# Mutating an antibody Fv against a bacteriocin immunity protein

The target is a bacteriocin immunity protein from Betaproteobacteria: MKSLTTEQKQELVDIINDEYGNALDFDDFTNALLGLLEDVPGFETAQEGTINKLTQQLWRKYHD

The starting heavy chain (HC) and light chain (LC), each numbered sequentially, are: VH: EVQLVQSGAEVKKPGESLKISCKGSGYSFKNYYIGWVRQMPGKGLEWMGMIYPGRSRTYYSEKFKVQVTISADKSISTAYLQWSSLKASDTAMYYCARADQLYSWGMFYWGQGTLVTVSS VL: DIVMTQTPLSLSVTPGQPASISCRSSQSLLDSDGYNSLHWYLQKPGQSPQLLIYEASNRFSGVPDRFSGSGSGTDFTLKISRVEAEDVGVYYCMQTFEYSQTFGQGTKVEIK

Structure prediction before any mutation:
């Protein structure tokens, strides 16, 4: 999976905010995010570490 | 208040199995990583691995991944570290810690430690 | 694995004097959002480790302001502006940038 830009990361967070609101816990946030990532090119071949780091970065933005 | 309470000290013989526990309270257990850290007598800290209980995902240090099994039971807010066949070199203090992924998996809360002694 | 190197490995400090501990990583710990995945812990004699500094420079709740962290990328420093008797123990830096997380060797701080 290609590295996402700051704008692309914020767009994913905005979609989650719009769909689920701003009060998901980490597990529910992760489920929502993984659903969105299925449509991102390279998701199926991305290393688990890359997905975990991206999830952490987006989780931080979700709390911003 | 967040607390991690570990099972008591163990005295075992080589070849025996062992499962030690780390019970979390005061927070949503499934939403945080639990890490395991070894400290051999007189030595420094070694990261062994971690588990995210929410999705039952485990991650191991290469050194430890064939030596131990990390698991969790969300229904009782407990993480486990287990050996199928202990060796004398497994004698150490073992800590669990709750890592906060919001702050780059910093280990904000630590258990009191479980001393495991393996001797003939 | 990312190698974490601490210097010095042992430090003897007169009470009230400053102390400084260096931690260097074999590769950058700075992520694409500008956060360093580097944390500092203190293990006092007979106790569990406790967090002092997270993400290079943030003091954990309850940590006295005489402790400060700095640095970015591969070079990090923990400073104690005035060492007190309660500060004795072993200080560890730790990287969480990769899955395979690693501690530095530890720096033993003693009062002299």
């Amino acid at each position: 999976m290609k590295s996402l830009t700051t704008e692309q990361k914020q767009e994913l967070v905005d979609i989650i905010n719009d769909e689920y609101g701003n009060a998901l816990d980490f597990d529910d946030f992760t489920n929502a995010l993984l659903g969105l990532l299925e449509d991102v090119p390279g998701f199926e071949t991305a290393q688990e570490g890359t997905i975990n780091k991206l999830t952490q970065q987006l989780w931080r933005k979700y709390h911003d | 208040e967040v607390q991690l309470v570990q099972s008591g000290a163990e005295v075992k013989k080589p070849g025996e199995s062992l499962k030690i526990s780390c019970k979390g309270s005061g927070y949503s257990f499934k939403n945080y990583y639990i890490g395991w850290v070894r400290q051999m007598p007189g030595k420094g800290l070694e990261w062994m691995g971690m588990i995210y209980p929410g999705r039952s995902r485990t991650y191991y240090s290469e050194k430890f991944k064939v030596q131990v099994t990390i698991s969790a039971d969300k229904s009782i807010s407990t993480a486990y570290l287990q050996w199928s066949s202990l060796k004398a070199s497994d004698t150490a203090m073992y800590y669990c810690a709750r890592a906060d992924q919001l702050y780059s998996w910093g280990m904000f809360y630590w258990g009191q430690g479980t001393l495991v002694t393996v001797s003939s | 694995d990312i190698v974490m190197t601490q210097t010095p490995l042992s430090l003897s400090v007169t009470p009230g004097q400053p102390a400084s501990i260096s931690c260097r990583s074999s590769q950058s710990l700075l992520d694409s959002d500008g956060y360093n995945s580097l944390h500092w812990y203190l293990q006092k004699p007979g106790q569990s480790p406790q967090l002092l500094i997270y993400e290079a420079s943030n003091r954990f709740s309850g940590v006295p302001d005489r402790f400060s962290g700095s640095g970015s990328g591969t070079d990090f420093t923990l400073k104690i502006s005035r060492v007190e008797a309660e500060d004795v123990g072993v200080y560890y830096c730790m990287q969480t940038f990769e899955y395979s997380q690693t501690f530095g060797q530890g720096t033993k701080v003693e009062i002299k």

All structures and changes in binding here are predictions, not measurements.

## Round 1

HC N31→W / HC L102→E replaces an asparagine that contacts target D25, F26 and D27, and a leucine lying against target W59, R60 and H63. For predicted binding, the pair is highly detrimental, so the parent sequence stays. No reliable complex emerges. Glutamate may suit the leucine's aromatic surroundings poorly, but either mutation could be responsible.

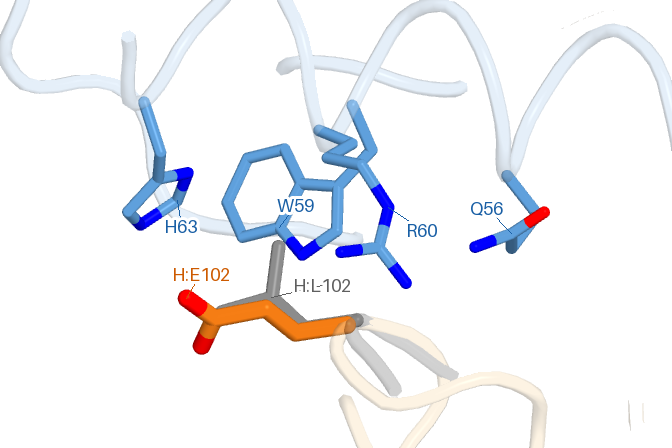
HC L102→E is overlaid on the parent's pose near target Q56, W59, R60 and H63, with the old side chain gray, the new orange and the target blue. Throughout, dashed lines are the polar contacts of just the one model drawn; the text goes by what most predictions agree on, which may be fewer bonds.

## Round 2

HC Q101→V / LC Y35→I changes a glutamine touching target F26 and Q56, and a tyrosine resting on target R60. The variant is predicted to bind far less strongly and is dropped. It cannot be placed confidently on the target, so contacts offer no explanation.

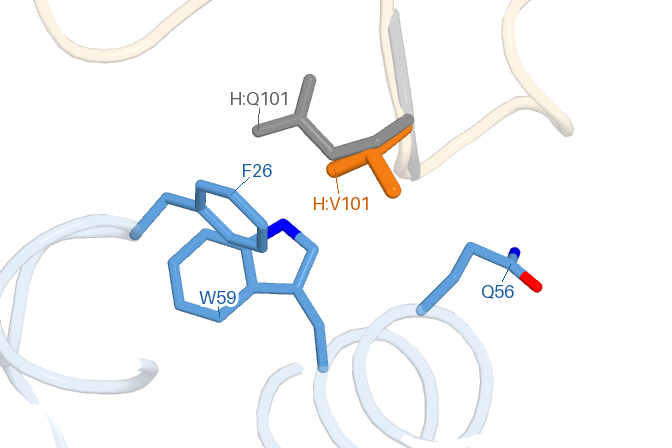
HC Q101→V is overlaid on the parent's pose beside target F26, Q56 and W59.

## Round 3

HC Y103→F / LC Y99→H alters tyrosines that graze target R60 and G49, respectively. The predicted effect on binding is detrimental, and the parent sequence stands. The phenylalanine still grazes target R60, while the histidine settles against target G49. HC Y59 loses hydrogen bonds to target E48 and N52, which may outweigh gains elsewhere.

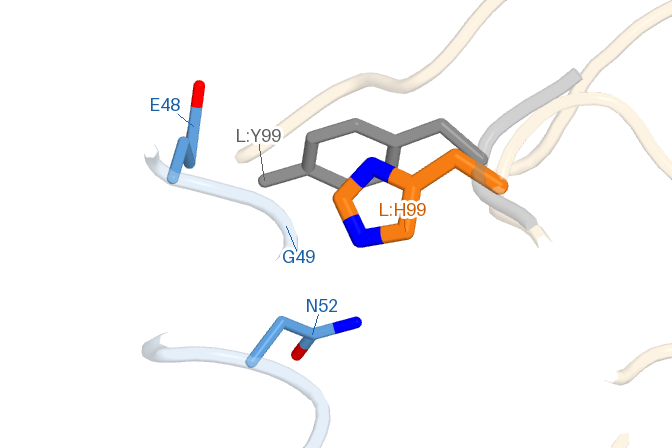
LC Y99→H is shown with target E48, G49 and N52.

## Round 4

HC R57→G / LC E55→L removes an arginine that brushes target E48 and a glutamate salt-bridged to target R60. Modelled engagement of the target wanes, and neither mutation is kept. Neither new residue makes steady contact. Losing the charge pair is a plausible cause, although LC D31 now pairs with target R60.

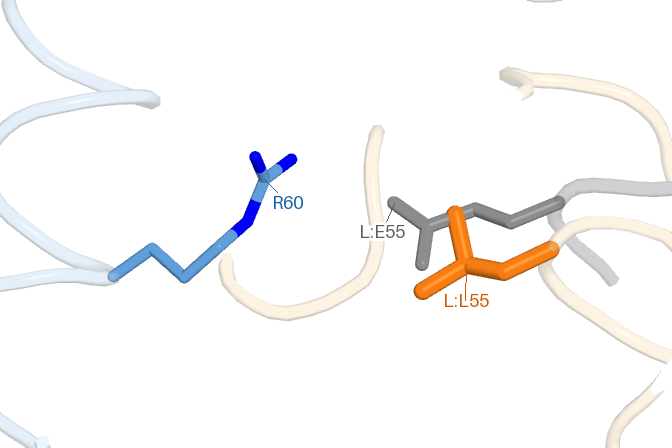
LC E55→L is shown with target R60.

## Round 5

HC L102→F / LC E55→I revisits the leucine on target W59, R60 and H63 and the glutamate paired with target R60. This mutant looks like a large step backward in predicted binding and is discarded. Without a dependable structure, crowding by the ring and loss of the salt bridge remain guesses.

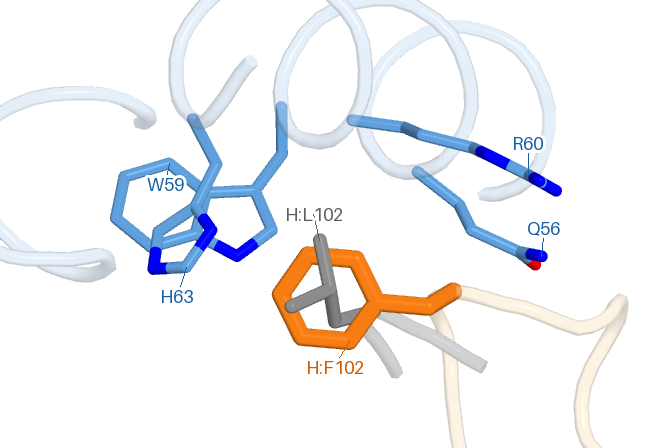
HC L102→F appears beside target Q56, W59, R60 and H63.

## Round 6

HC R57→T changes only the arginine brushing target E48. As far as predicted binding goes, it is beneficial, and it enters the parent sequence. Threonine also just skims target E48, while the hydrogen bond to target N52 passes from HC Y59 to HC Y33. The benefit may be indirect, with a shorter side chain letting its neighbours settle.

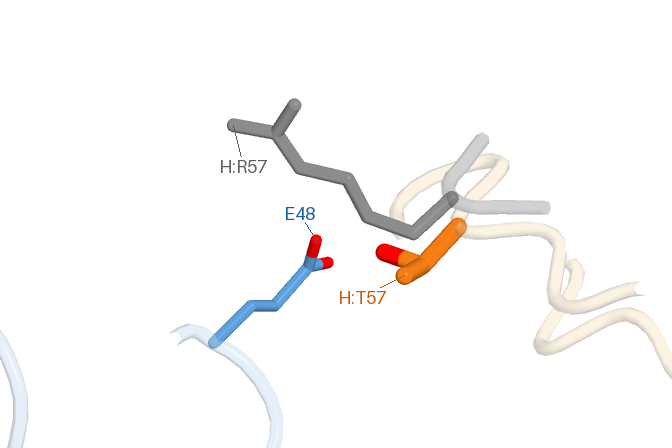
HC R57→T appears beside target E48.

## Round 7

HC Q101→P / LC Y99→D replaces the glutamine on target F26 and Q56, and a tyrosine now resting on target G49. The variant is predicted to bind more strongly and becomes the parent sequence.

Proline preserves the packing on target F26 and the backbone hydrogen bond to target Q56. Aspartate hydrogen-bonds to target N52 and the backbone of target G49. Proline restricts backbone motion, so a stiffer loop, the new bonds or both could explain the gain.

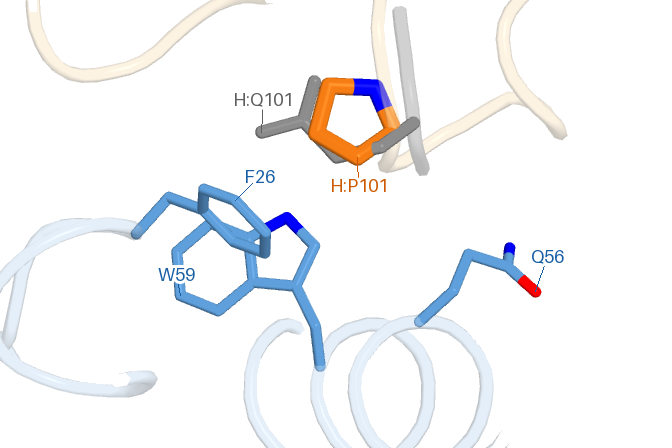
HC Q101→P is drawn with target F26, Q56 and W59.

## Round 8

LC D99→N removes the charge from the residue bonded to target G49 and N52. The computed effect on binding is neutral, so aspartate stays. Asparagine keeps only the bond to target N52, suggesting that neither the charge nor the other bond is essential.

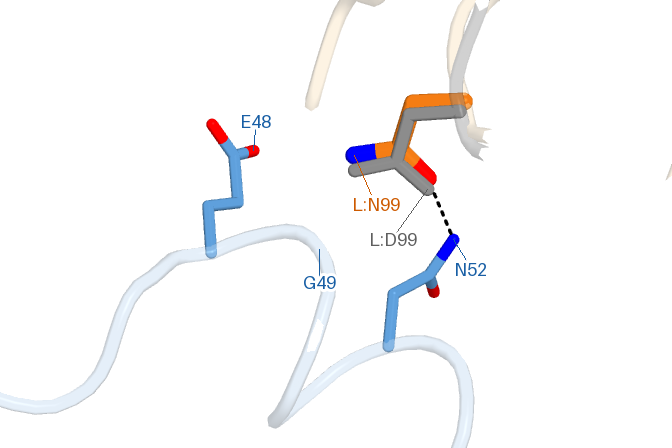
LC D99→N is drawn with target E48, G49 and N52.

## Round 9

HC Y52→K / HC L102→N replaces a tyrosine touching target F26 and hydrogen-bonded to target D27, plus the leucine on target W59, R60 and H63. Predicted engagement weakens, and the pair is dropped.

Lysine lies against target F26 and T30 and salt-bridges target D27. Asparagine hydrogen-bonds to target W59 but gives up the leucine's packing. The new polar contacts may not repay the lost nonpolar burial.

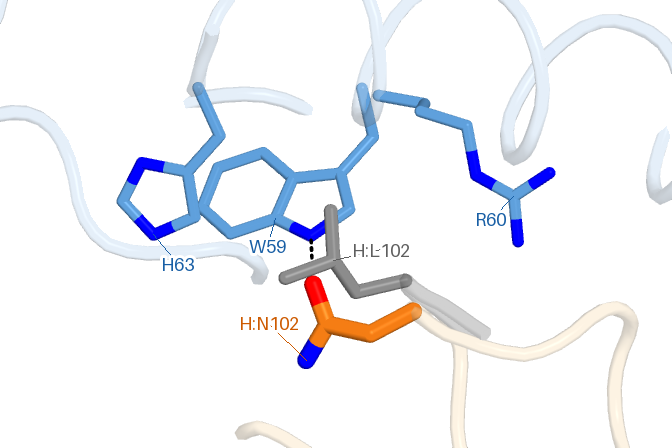
HC L102→N is shown near target W59, R60 and H63.

## Round 10

HC Y59→F / LC S32→D changes a tyrosine lying on target E48 and N52, and a serine hydrogen-bonded to target K9 and Q57. The mutant looks like an improvement in predicted binding, and both mutations join the parent sequence.

Phenylalanine keeps the packing, so the hydroxyl seems dispensable. Aspartate keeps the bond to target Q57 and salt-bridges target K9, although LC D33 and LC D31 lose their bridges to target K9 and K53. Either mutation could supply the gain.

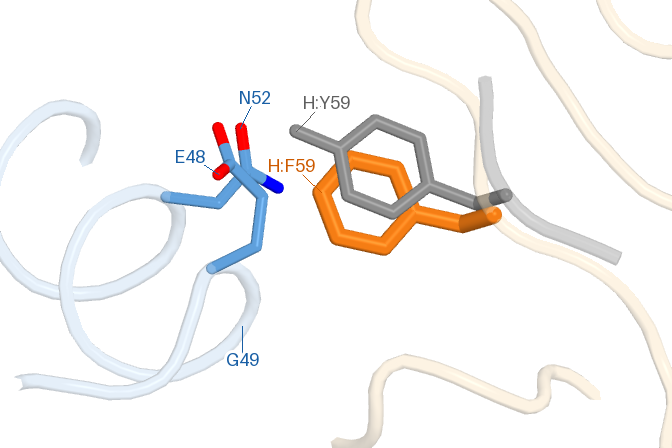
HC Y59→F is shown near target E48, G49 and N52.

## Round 11

HC L102→V / LC D31→S shortens the leucine on target W59 and H63 and an aspartate that scarcely reaches target Q57. For modelled binding, the pair is detrimental and is not kept. Valine still touches both rings and serine remains peripheral, but LC D33 loses its salt bridge to target K61. A looser fit or less negative charge near the target's lysines may be responsible.

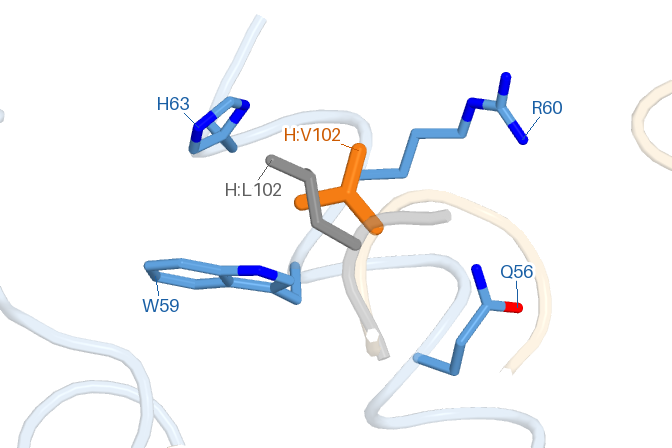
HC L102→V appears with target Q56, W59, R60 and H63.

## Round 12

HC Y33→R / LC F97→W replaces a tyrosine contacting target F26 and N52, and a phenylalanine whose backbone bonds to target K53. The variant is expected to bind less strongly, so the parent sequence holds. Arginine hardly reaches target N52, and tryptophan trades the backbone bond for packing. Losing the tyrosine's combined packing and hydrogen bonding is one likely cost.

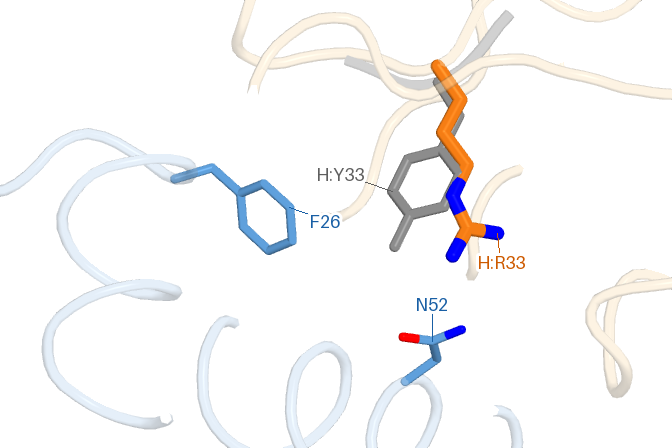
HC Y33→R appears with target F26 and N52.

## Round 13

HC P101→L / HC W105→E changes the proline on target F26, Q56 and W59, and a tryptophan against target N52 and Q56. The predicted effect on binding is severely detrimental, and both are discarded. Leucine now meets target W59 and H63, while glutamate pairs with target R60. These altered partners suggest that the loop has shifted into a poorer position.

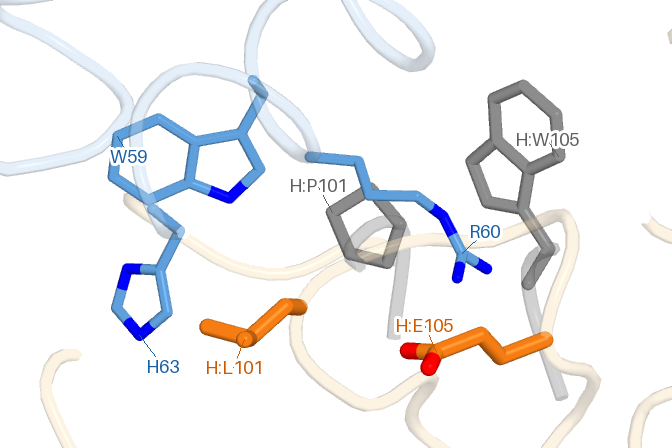
HC P101→L / HC W105→E is shown near target W59, R60 and H63, with the parent overlaid on the new pose.

## Round 14

HC R55→K / HC F59→Y replaces an arginine touching target N31 and L34, and restores the hydroxyl to the ring on target E48 and N52. Computed engagement declines, leaving the parent sequence unchanged. Lysine bonds to target D27, T30 and N31 but leaves target L34, and tyrosine packs only against target N52. Lost packing may again outweigh added polar contacts.

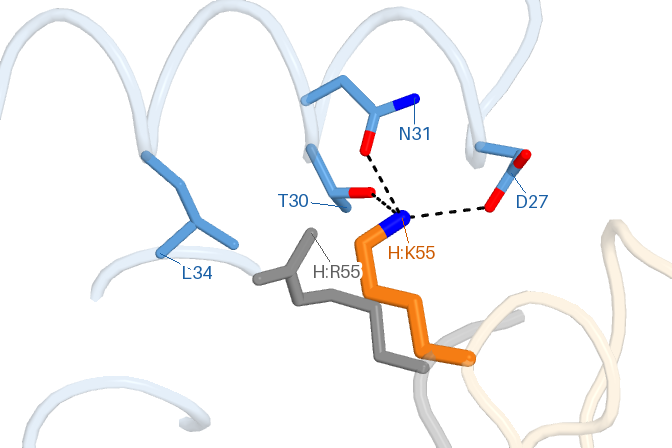
HC R55→K is drawn beside target D27, T30, N31 and L34.

## Round 15

HC R55→F / HC S104→L changes the same arginine on target N31 and L34, and a serine grazing target Q56 and R60. In predicted binding, the mutant looks like a wash and is not adopted. Phenylalanine covers target T30, N31 and L34, and leucine meets target Q56. The added packing may offset the lost hydrogen bond.

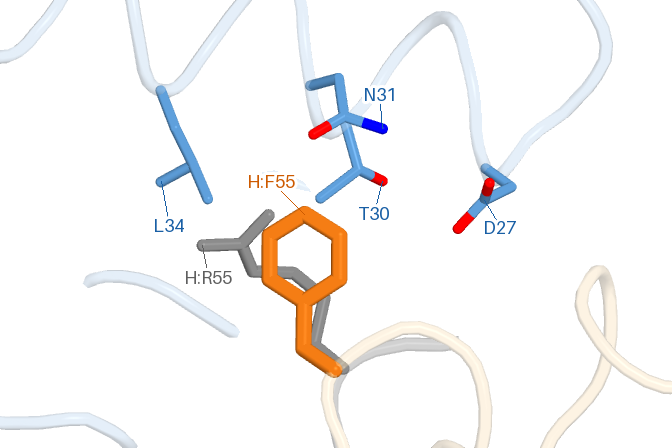
HC R55→F is drawn beside target D27, T30, N31 and L34.

## What the predictions favor

The best design comes from round 10 and is predicted to bind far better than the start. It carries HC R57→T / HC Y59→F / HC Q101→P / LC S32→D / LC Y99→D.

Its sequence is: VH: EVQLVQSGAEVKKPGESLKISCKGSGYSFKNYYIGWVRQMPGKGLEWMGMIYPGRSTTFYSEKFKVQVTISADKSISTAYLQWSSLKASDTAMYYCARADPLYSWGMFYWGQGTLVTVSS VL: DIVMTQTPLSLSVTPGQPASISCRSSQSLLDDDGYNSLHWYLQKPGQSPQLLIYEASNRFSGVPDRFSGSGSGTDFTLKISRVEAEDVGVYYCMQTFEDSQTFGQGTKVEIK

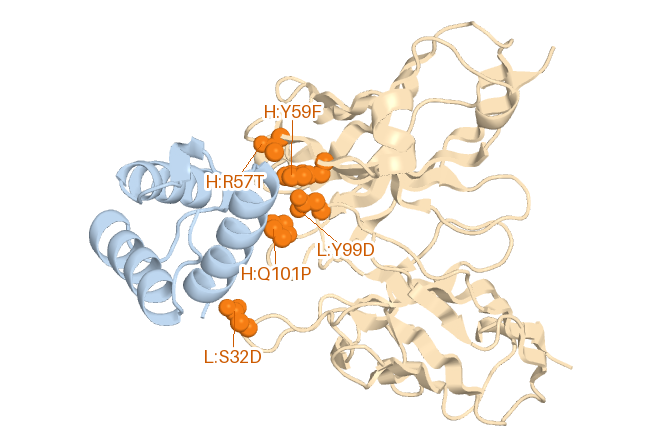
The final complex shows the target in pale blue and the binder in pale orange, with mutated side chains as orange spheres.

The predictions favor a nonpolar and aromatic core: HC Y33, Y52, P101 and L102 over target F26, W59 and H63, and HC F59 and W105 beside target N52. Around it, they favor complementary charges, with LC D32, D33 and E55 facing target K9, K61 and R60, and HC K30 facing target D25 and D27. Threonine is preferred to arginine at HC 57, and aspartate or asparagine serves at LC 99.

They disfavor replacing HC L102, removing the acid at LC 55, and swapping core aromatics for charged residues. These cautions all come from paired mutations, so each residue's share remains uncertain.